Side-chain changes in a minibinder against a DUF4387 protein

The target is a DUF4387 domain-containing protein from Alphaproteobacteria.

Target sequence: MGRLGDAVRAVRSKNAGPFMVTVDIFCDTDAAFQWVNAAVSTAAVARLYRVDPERVGRYELPEIRAVKFSFPRPVPQGSRGDRDMHGAQWAVLLAEAEFEEPGQ

Starting binder: SEEYILSEEAKRIVKMVKSELKEYFKEGNGFGDDDAEELYKRLLSSMERIVNEGNFDKVYEILSKLAQ

In silico complex, binder last:
Amino acid sequence: MGRLGDAVRAVRSKNAGPFMVTVDIFCDTDAAFQWVNAAVSTAAVARLYRVDPERVGRYELPEIRAVKFSFPRPVPQGSRGDRDMHGAQWAVLLAEAEFEEPGQ
Amino acid sequence: SEEYILSEEAKRIVKMVKSELKEYFKEGNGFGDDDAEELYKRLLSSMERIVNEGNFDKVYEILSKLAQ
């Protein structure tokens, strides 16, 4: 298992209109980009943000070594584990998530 | 010299790329964003390469996705 933020250059999030959020992963190398594509699935992102996987958009931008996910604003859980830092919540949640490393 | 052969469309597209990337970095928040200027420069370099290859449809596609 590996933490996404340790393997990628940056993770950025923003509002995409009033009802959607986008999160972008930028990689410095082709190897990191390949790992992200293999490890960071639409289903995993949907589980992390607790949204319907059929409502998660995934866009690969290999020419700039980036992957974009779009999804509806998650409903706050109110639990201790759902709180995060203001202004970076979506990107930080993804960057701190762990994913299966390629090979053993 | 040969750099002046670029079409007016290619020049306009480079200006658009710079503007759209700057707007992208004004919005949102990120992990690893302390070096946002370096990331901007790298993204711009990648996009300029695509413009120089003449693949304008790809440039528009990438910018459209970043703007979402």

Nothing here was measured: all structures and outcomes are computed predictions.

The first mutant changes the binder by E27→D, G28→K and Q68→L, and is predicted to bind about as tightly as the start. D27 keeps the backbone hydrogen bond to target R12, and K28 finds no steady partner. At the tail, L68 packs against target Y59 and K68, but binder N29 loses its backbone pairing with target S13, perhaps offsetting that gain. The starting design remains the current lead, which only an improved mutant replaces.

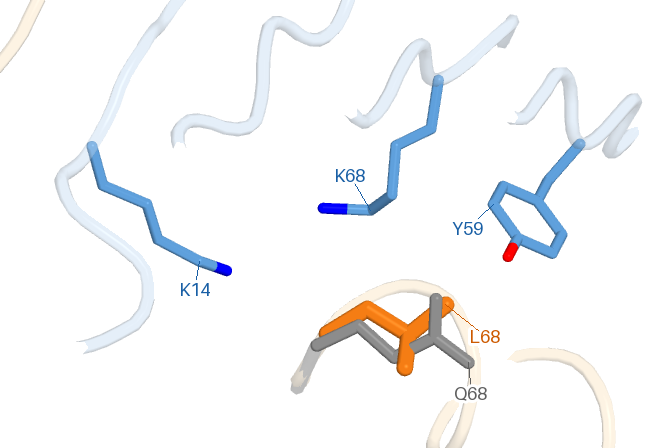
Q68→L near target K14, Y59 and K68, with the old side chain gray, the new one orange and target residues blue. The close-ups each come from a single predicted structure, whose polar contacts are dashed; the text goes by what most predictions agree on, which may be fewer bonds.

Y24→S with K65→Y is predicted to bind more weakly. In helix 1, serine cannot reproduce tyrosine's packing against target R12 and F26 or its hydrogen bond to target D24. Binder Y65 picks up that bond from helix 3, but binder F31 loses its hold on target G5, V11 and A95. Either change could be responsible.

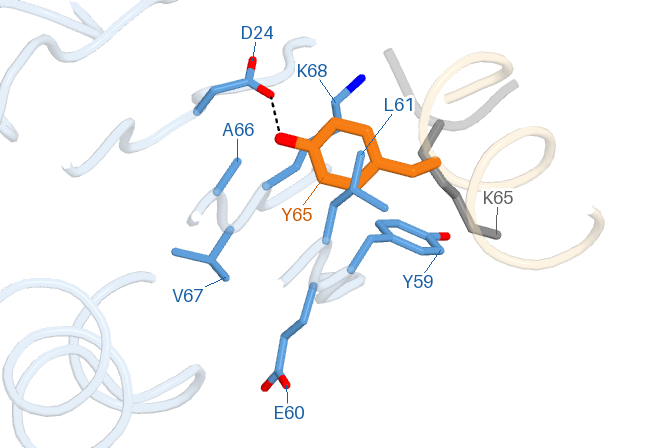
K65→Y among target D24, Y59, L61 and K68.

Pairing I50→N with K65→Y makes predicted binding much weaker. Isoleucine in helix 2 rests against target E63, whereas the polar asparagine holds no lasting contact. The binder shifts, and its Y24, F25 and E27 lose contacts with target R12. K65→Y is common to both weaker mutants, which casts suspicion on the bulky ring without isolating it.

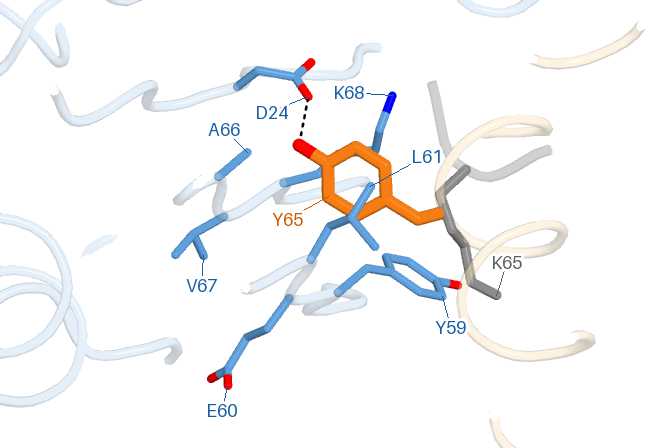
K65→Y beside target D24, Y59, E60 and L61.

With F31→L, D33→P and D35→E, the binder is predicted to bind more weakly. F31, on the binder's strand, pairs with the backbone of target V11 and lies against target R3, G5 and A95; leucine sits on target R12 and F26 instead. In the following loop, proline removes a salt bridge to target R12, and E35 loses the backbone bond to target R9. The whole segment seems to be seated less well.

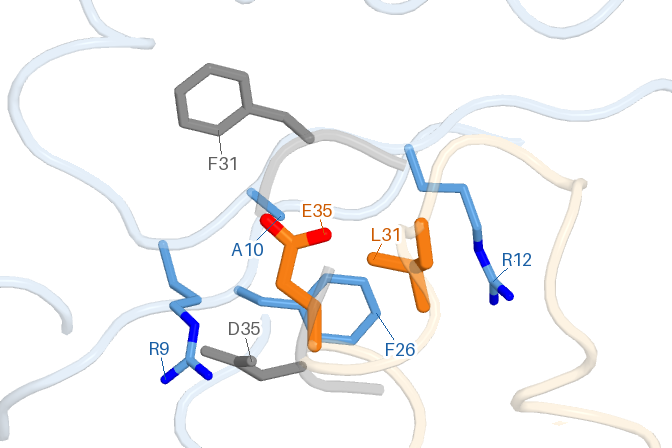
F31→L and D35→E near target R9, A10, R12 and F26, with the old binder laid onto the new pose.

N29→Q plus I62→K is predicted to bind far more weakly. Position 29 loses its strand pairing with target S13, while position 62 trades packing against target E63 and I64 for a salt bridge to that glutamate. The pose shifts, suggesting that a charge pair cannot replace those anchors.

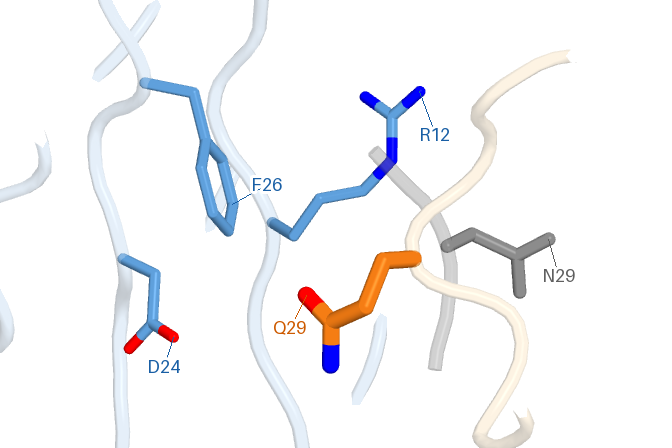
N29→Q near target R12, D24 and F26, with the old binder laid onto the new pose.

For F25→I, S46→G and L66→R, the prediction is much weaker binding. No reliable pose emerges, so only the old contacts offer clues. F25 lies against target R12, and L66 against the hydrophobic target F26 and I64. Arginine would bring charge to that patch, and glycine may loosen helix 2.

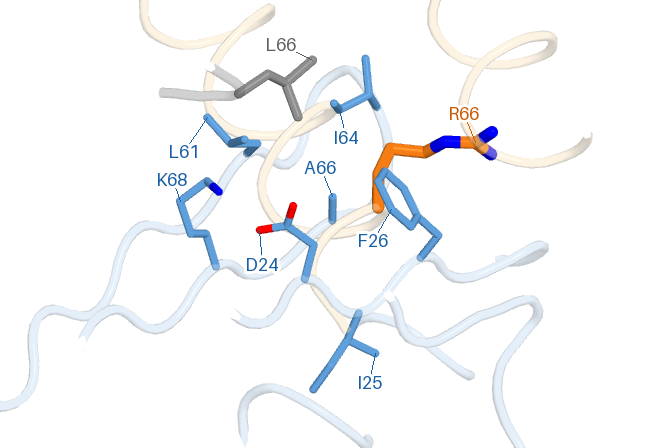
L66→R laid onto the earlier pose, near target F26, L61 and I64.

N29→E, S46→R and I62→T leave predicted binding essentially unchanged. E29 preserves the pairing with target S13, which uses only backbone atoms, and T62 still touches target I64. R46 reaches further than serine, bonding to the backbone of target E63 and packing against target I64 and R65, though repulsion between the arginines may cancel the benefit.

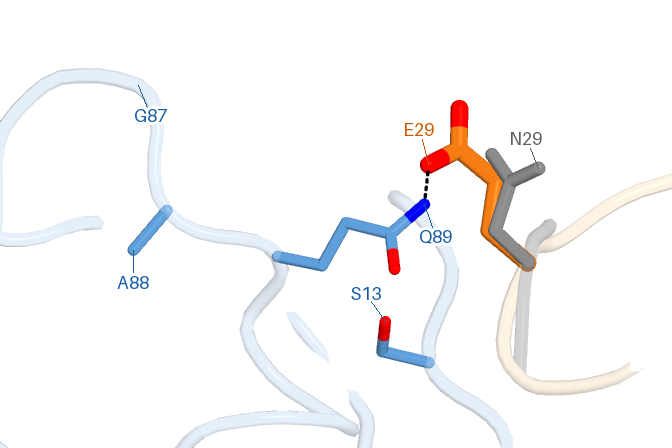
N29→E beside target S13, G87, A88 and Q89.

The mutant carrying Y4→H and A36→D is predicted to bind more tightly. Position 4 has no steady target contact before or after. D36, unlike alanine, forms a salt bridge from helix 2 to target R12, replacing the one from binder D33. An acid on a helix may hold that arginine better than one on a loop, although H4 could contribute indirectly. Both changes enter the current lead.

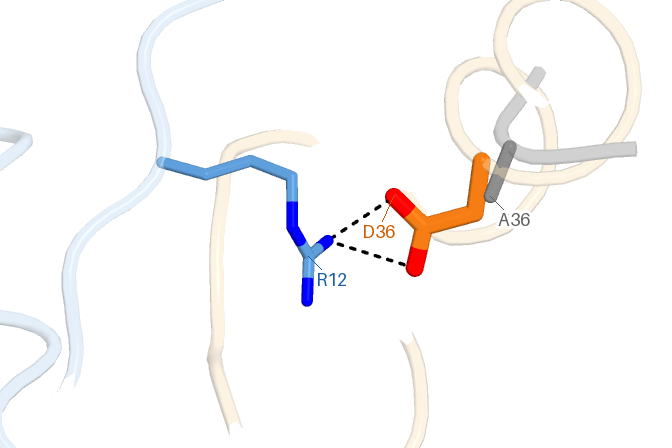
A36→D next to target R12.

Adding F25→D and G28→D gives a binder predicted to bind much more weakly. It has no dependable placement on the target. Acids might seem suited to the nearby target R12 and K14, but D25 removes the ring that lies against the arginine, and replacing G28, which only grazes the target, may restrict the loop.

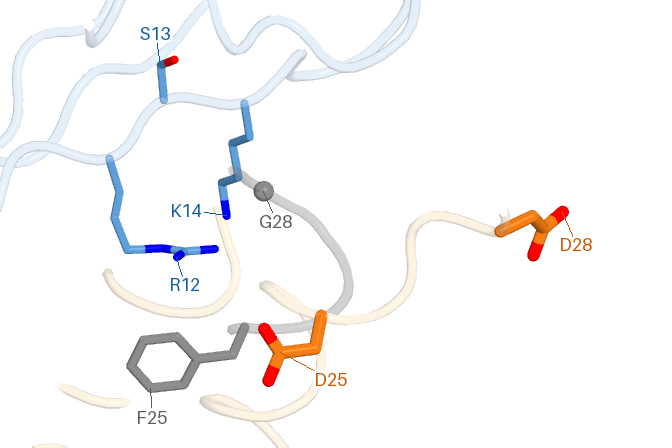
G28→D and F25→D laid onto the earlier pose, near target R12, S13 and K14.

E27→Y together with R42→P sharply weakens predicted binding. In the current lead, these positions form salt bridges to target K14 and D28, respectively, and both disappear. Proline probably also distorts helix 2, since binder D36 lets go of target R12 and binder L39 leaves target F26.

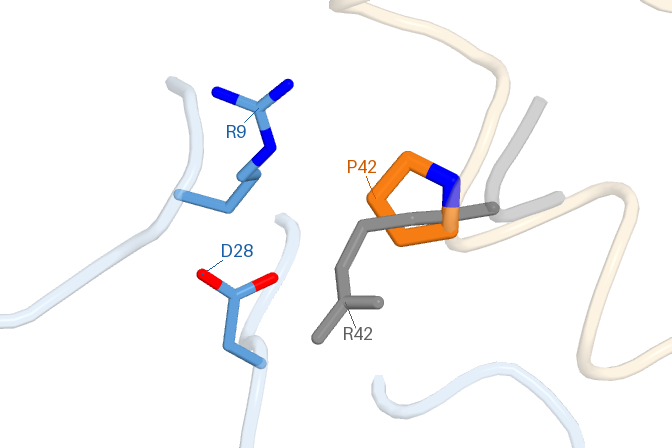
R42→P near target R9 and D28.

S46→L and R49→K make no appreciable difference to predicted binding. Leucine adds hydrophobic contact with target I64, which serine only brushes, while position 49 goes from grazing target E63 to having no steady partner. Neither change is kept.

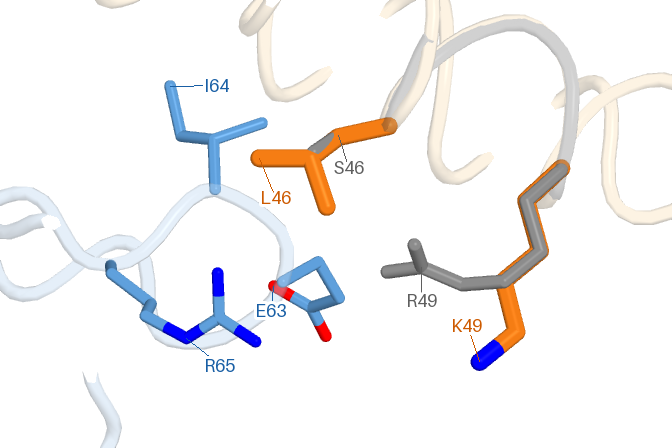
S46→L and R49→K near target E63, I64 and R65.

Combined, E27→Y and R42→K are predicted to bind about as tightly as the current lead. Y27 gives up the salt bridge to target K14 but makes a backbone bond to target R12, and lysine preserves the bridge to target D28. Since tyrosine is tolerated here, proline is the likelier cause of the earlier drop.

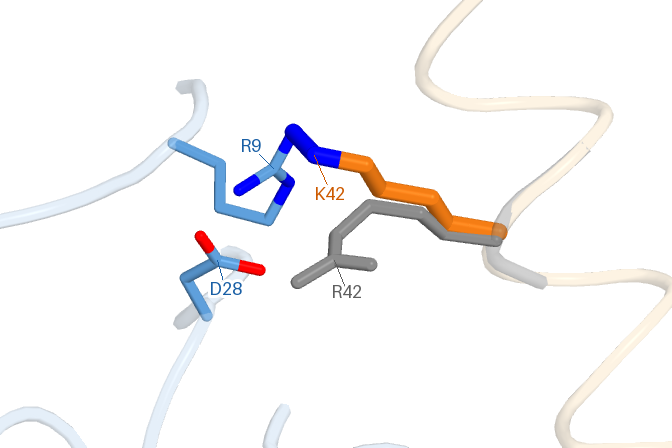
R42→K near target R9 and D28.

The S46→Y, R49→K and I50→L mutant is predicted to bind far more weakly. Y46 settles against target E63 and I64, but binder positions 50 and 62 stop packing against that glutamate. K49 makes no steady contact and was tolerated earlier, so crowding by the ring or the altered branching at 50 is the more plausible cause.

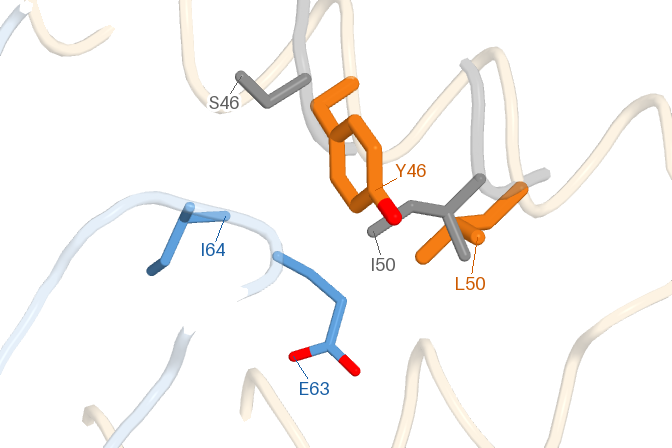
S46→Y and I50→L beside target E63 and I64.

With L43→K and A67→P, predicted binding falls steeply, and no trustworthy pose remains. L43 covers target F26 and I64, a poor setting for a charge. A67 makes a backbone bond to target K14, which proline could disturb by bending the end of helix 3.

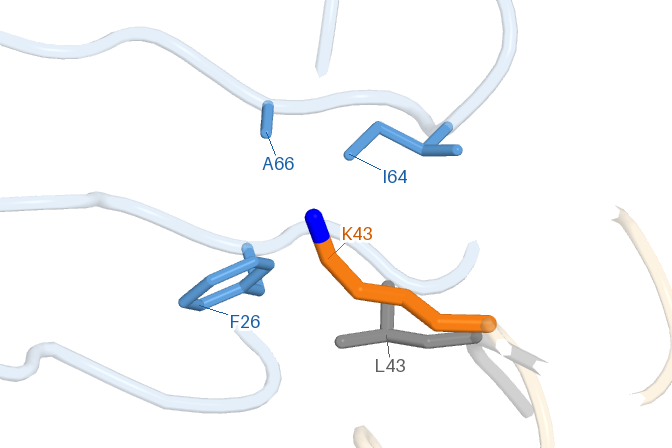
L43→K laid onto the earlier pose, near target F26, I64 and A66.

F25→M plus N29→E is predicted to bind about as well as the current lead. Methionine still packs against target R12, so an aromatic ring appears unnecessary at 25. E29 again retains the pairing with target S13, here also touching target G87 and A88.

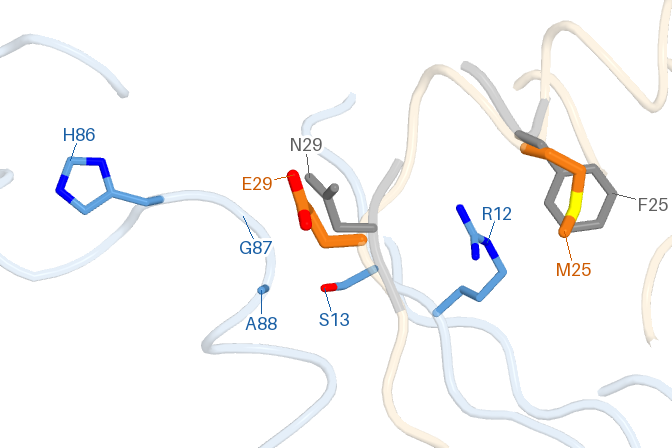
N29→E and F25→M near target R12, S13, G87 and A88.

After F31→L and R42→I, predicted binding stays level. Leucine contacts target V92 and A95, just as phenylalanine does in the current lead, so its earlier displacement may reflect the different residues around it. I42 touches target R9 and loses the bridge to target D28, a loss perhaps balanced by removing a positive charge beside the arginine.

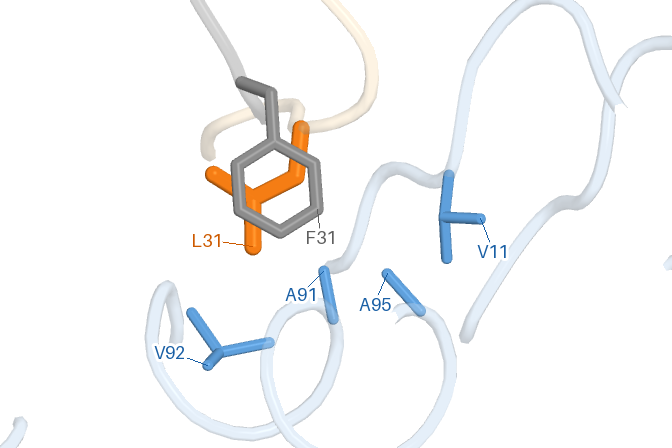
F31→L among target V11, A91, V92 and A95.

D36→F with A67→G is predicted to bind much more weakly. Phenylalanine finds no steady partner, and the salt bridge to target R12 reverts to binder D33. Glycine loses the backbone bond to target K14 and may fray helix 3, as binder K65 and Q68 also lose backbone bonds to target K68. The two effects cannot be separated.

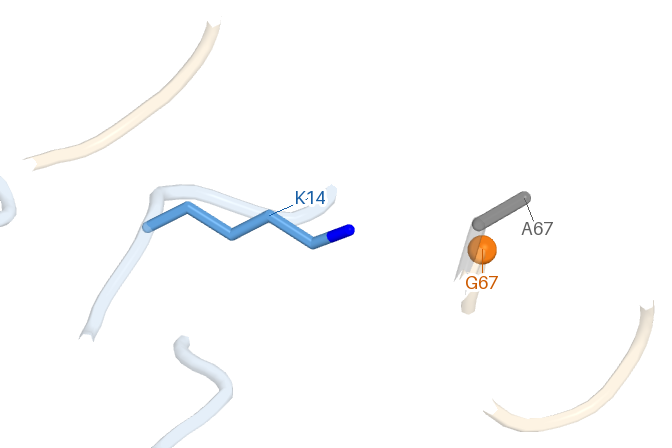
A67→G next to target K14.

R42→I, S46→L and K65→I yield a binder predicted to bind more tightly. I42 gives up both the bridge to target D28 and the like charge near target R9. L46 packs against target I64 and R65, and I65 against target Y59, L61 and K68. The first two changes appeared in neutral mutants, so the gain may come from nonpolar packing at 65 or from the combination. All three are kept.

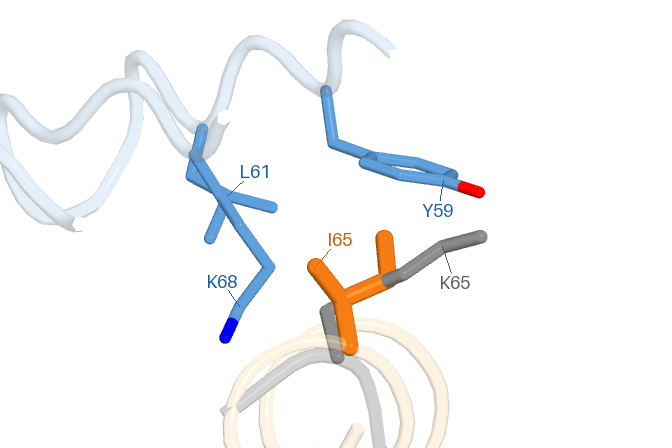
K65→I among target Y59, L61 and K68.

The best design overall carries Y4→H, A36→D, R42→I, S46→L and K65→I, and is predicted to bind more tightly than the start, with a confidently modelled interface.

Its sequence: SEEHILSEEAKRIVKMVKSELKEYFKEGNGFGDDDDEELYKILLSLMERIVNEGNFDKVYEILSILAQ

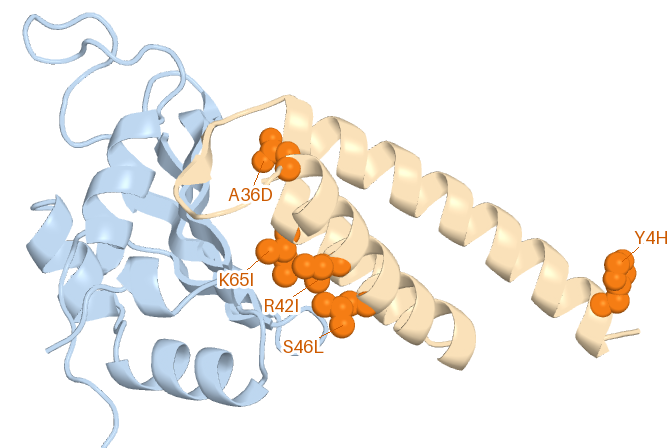
The whole final complex, with the target pale blue, the binder pale orange and side chains that differ from the start as orange spheres.

The predictions favor a binder that covers target F26 and I64 with nonpolar side chains, here L39, L43, L46, M47, I62 and L66, and places isoleucines at 50 against target E63 and at 65 against target Y59 and L61. Around target R12, they favor binder tyrosine at 24, phenylalanine or methionine at 25, and aspartate at 36. The binder's strand pairs with target S13 and V11, accepting asparagine or glutamate at 29 and, depending on context, phenylalanine or leucine at 31. Salt bridges from binder positions 27 and 42 appear dispensable.

The things to avoid are inferred from mutants with several changes each: charge at binder positions 25, 43, 62 or 66, proline or glycine in the contacting helices, tyrosine at 46 or 65, and loss of the ring at 24 or the isoleucine at 50.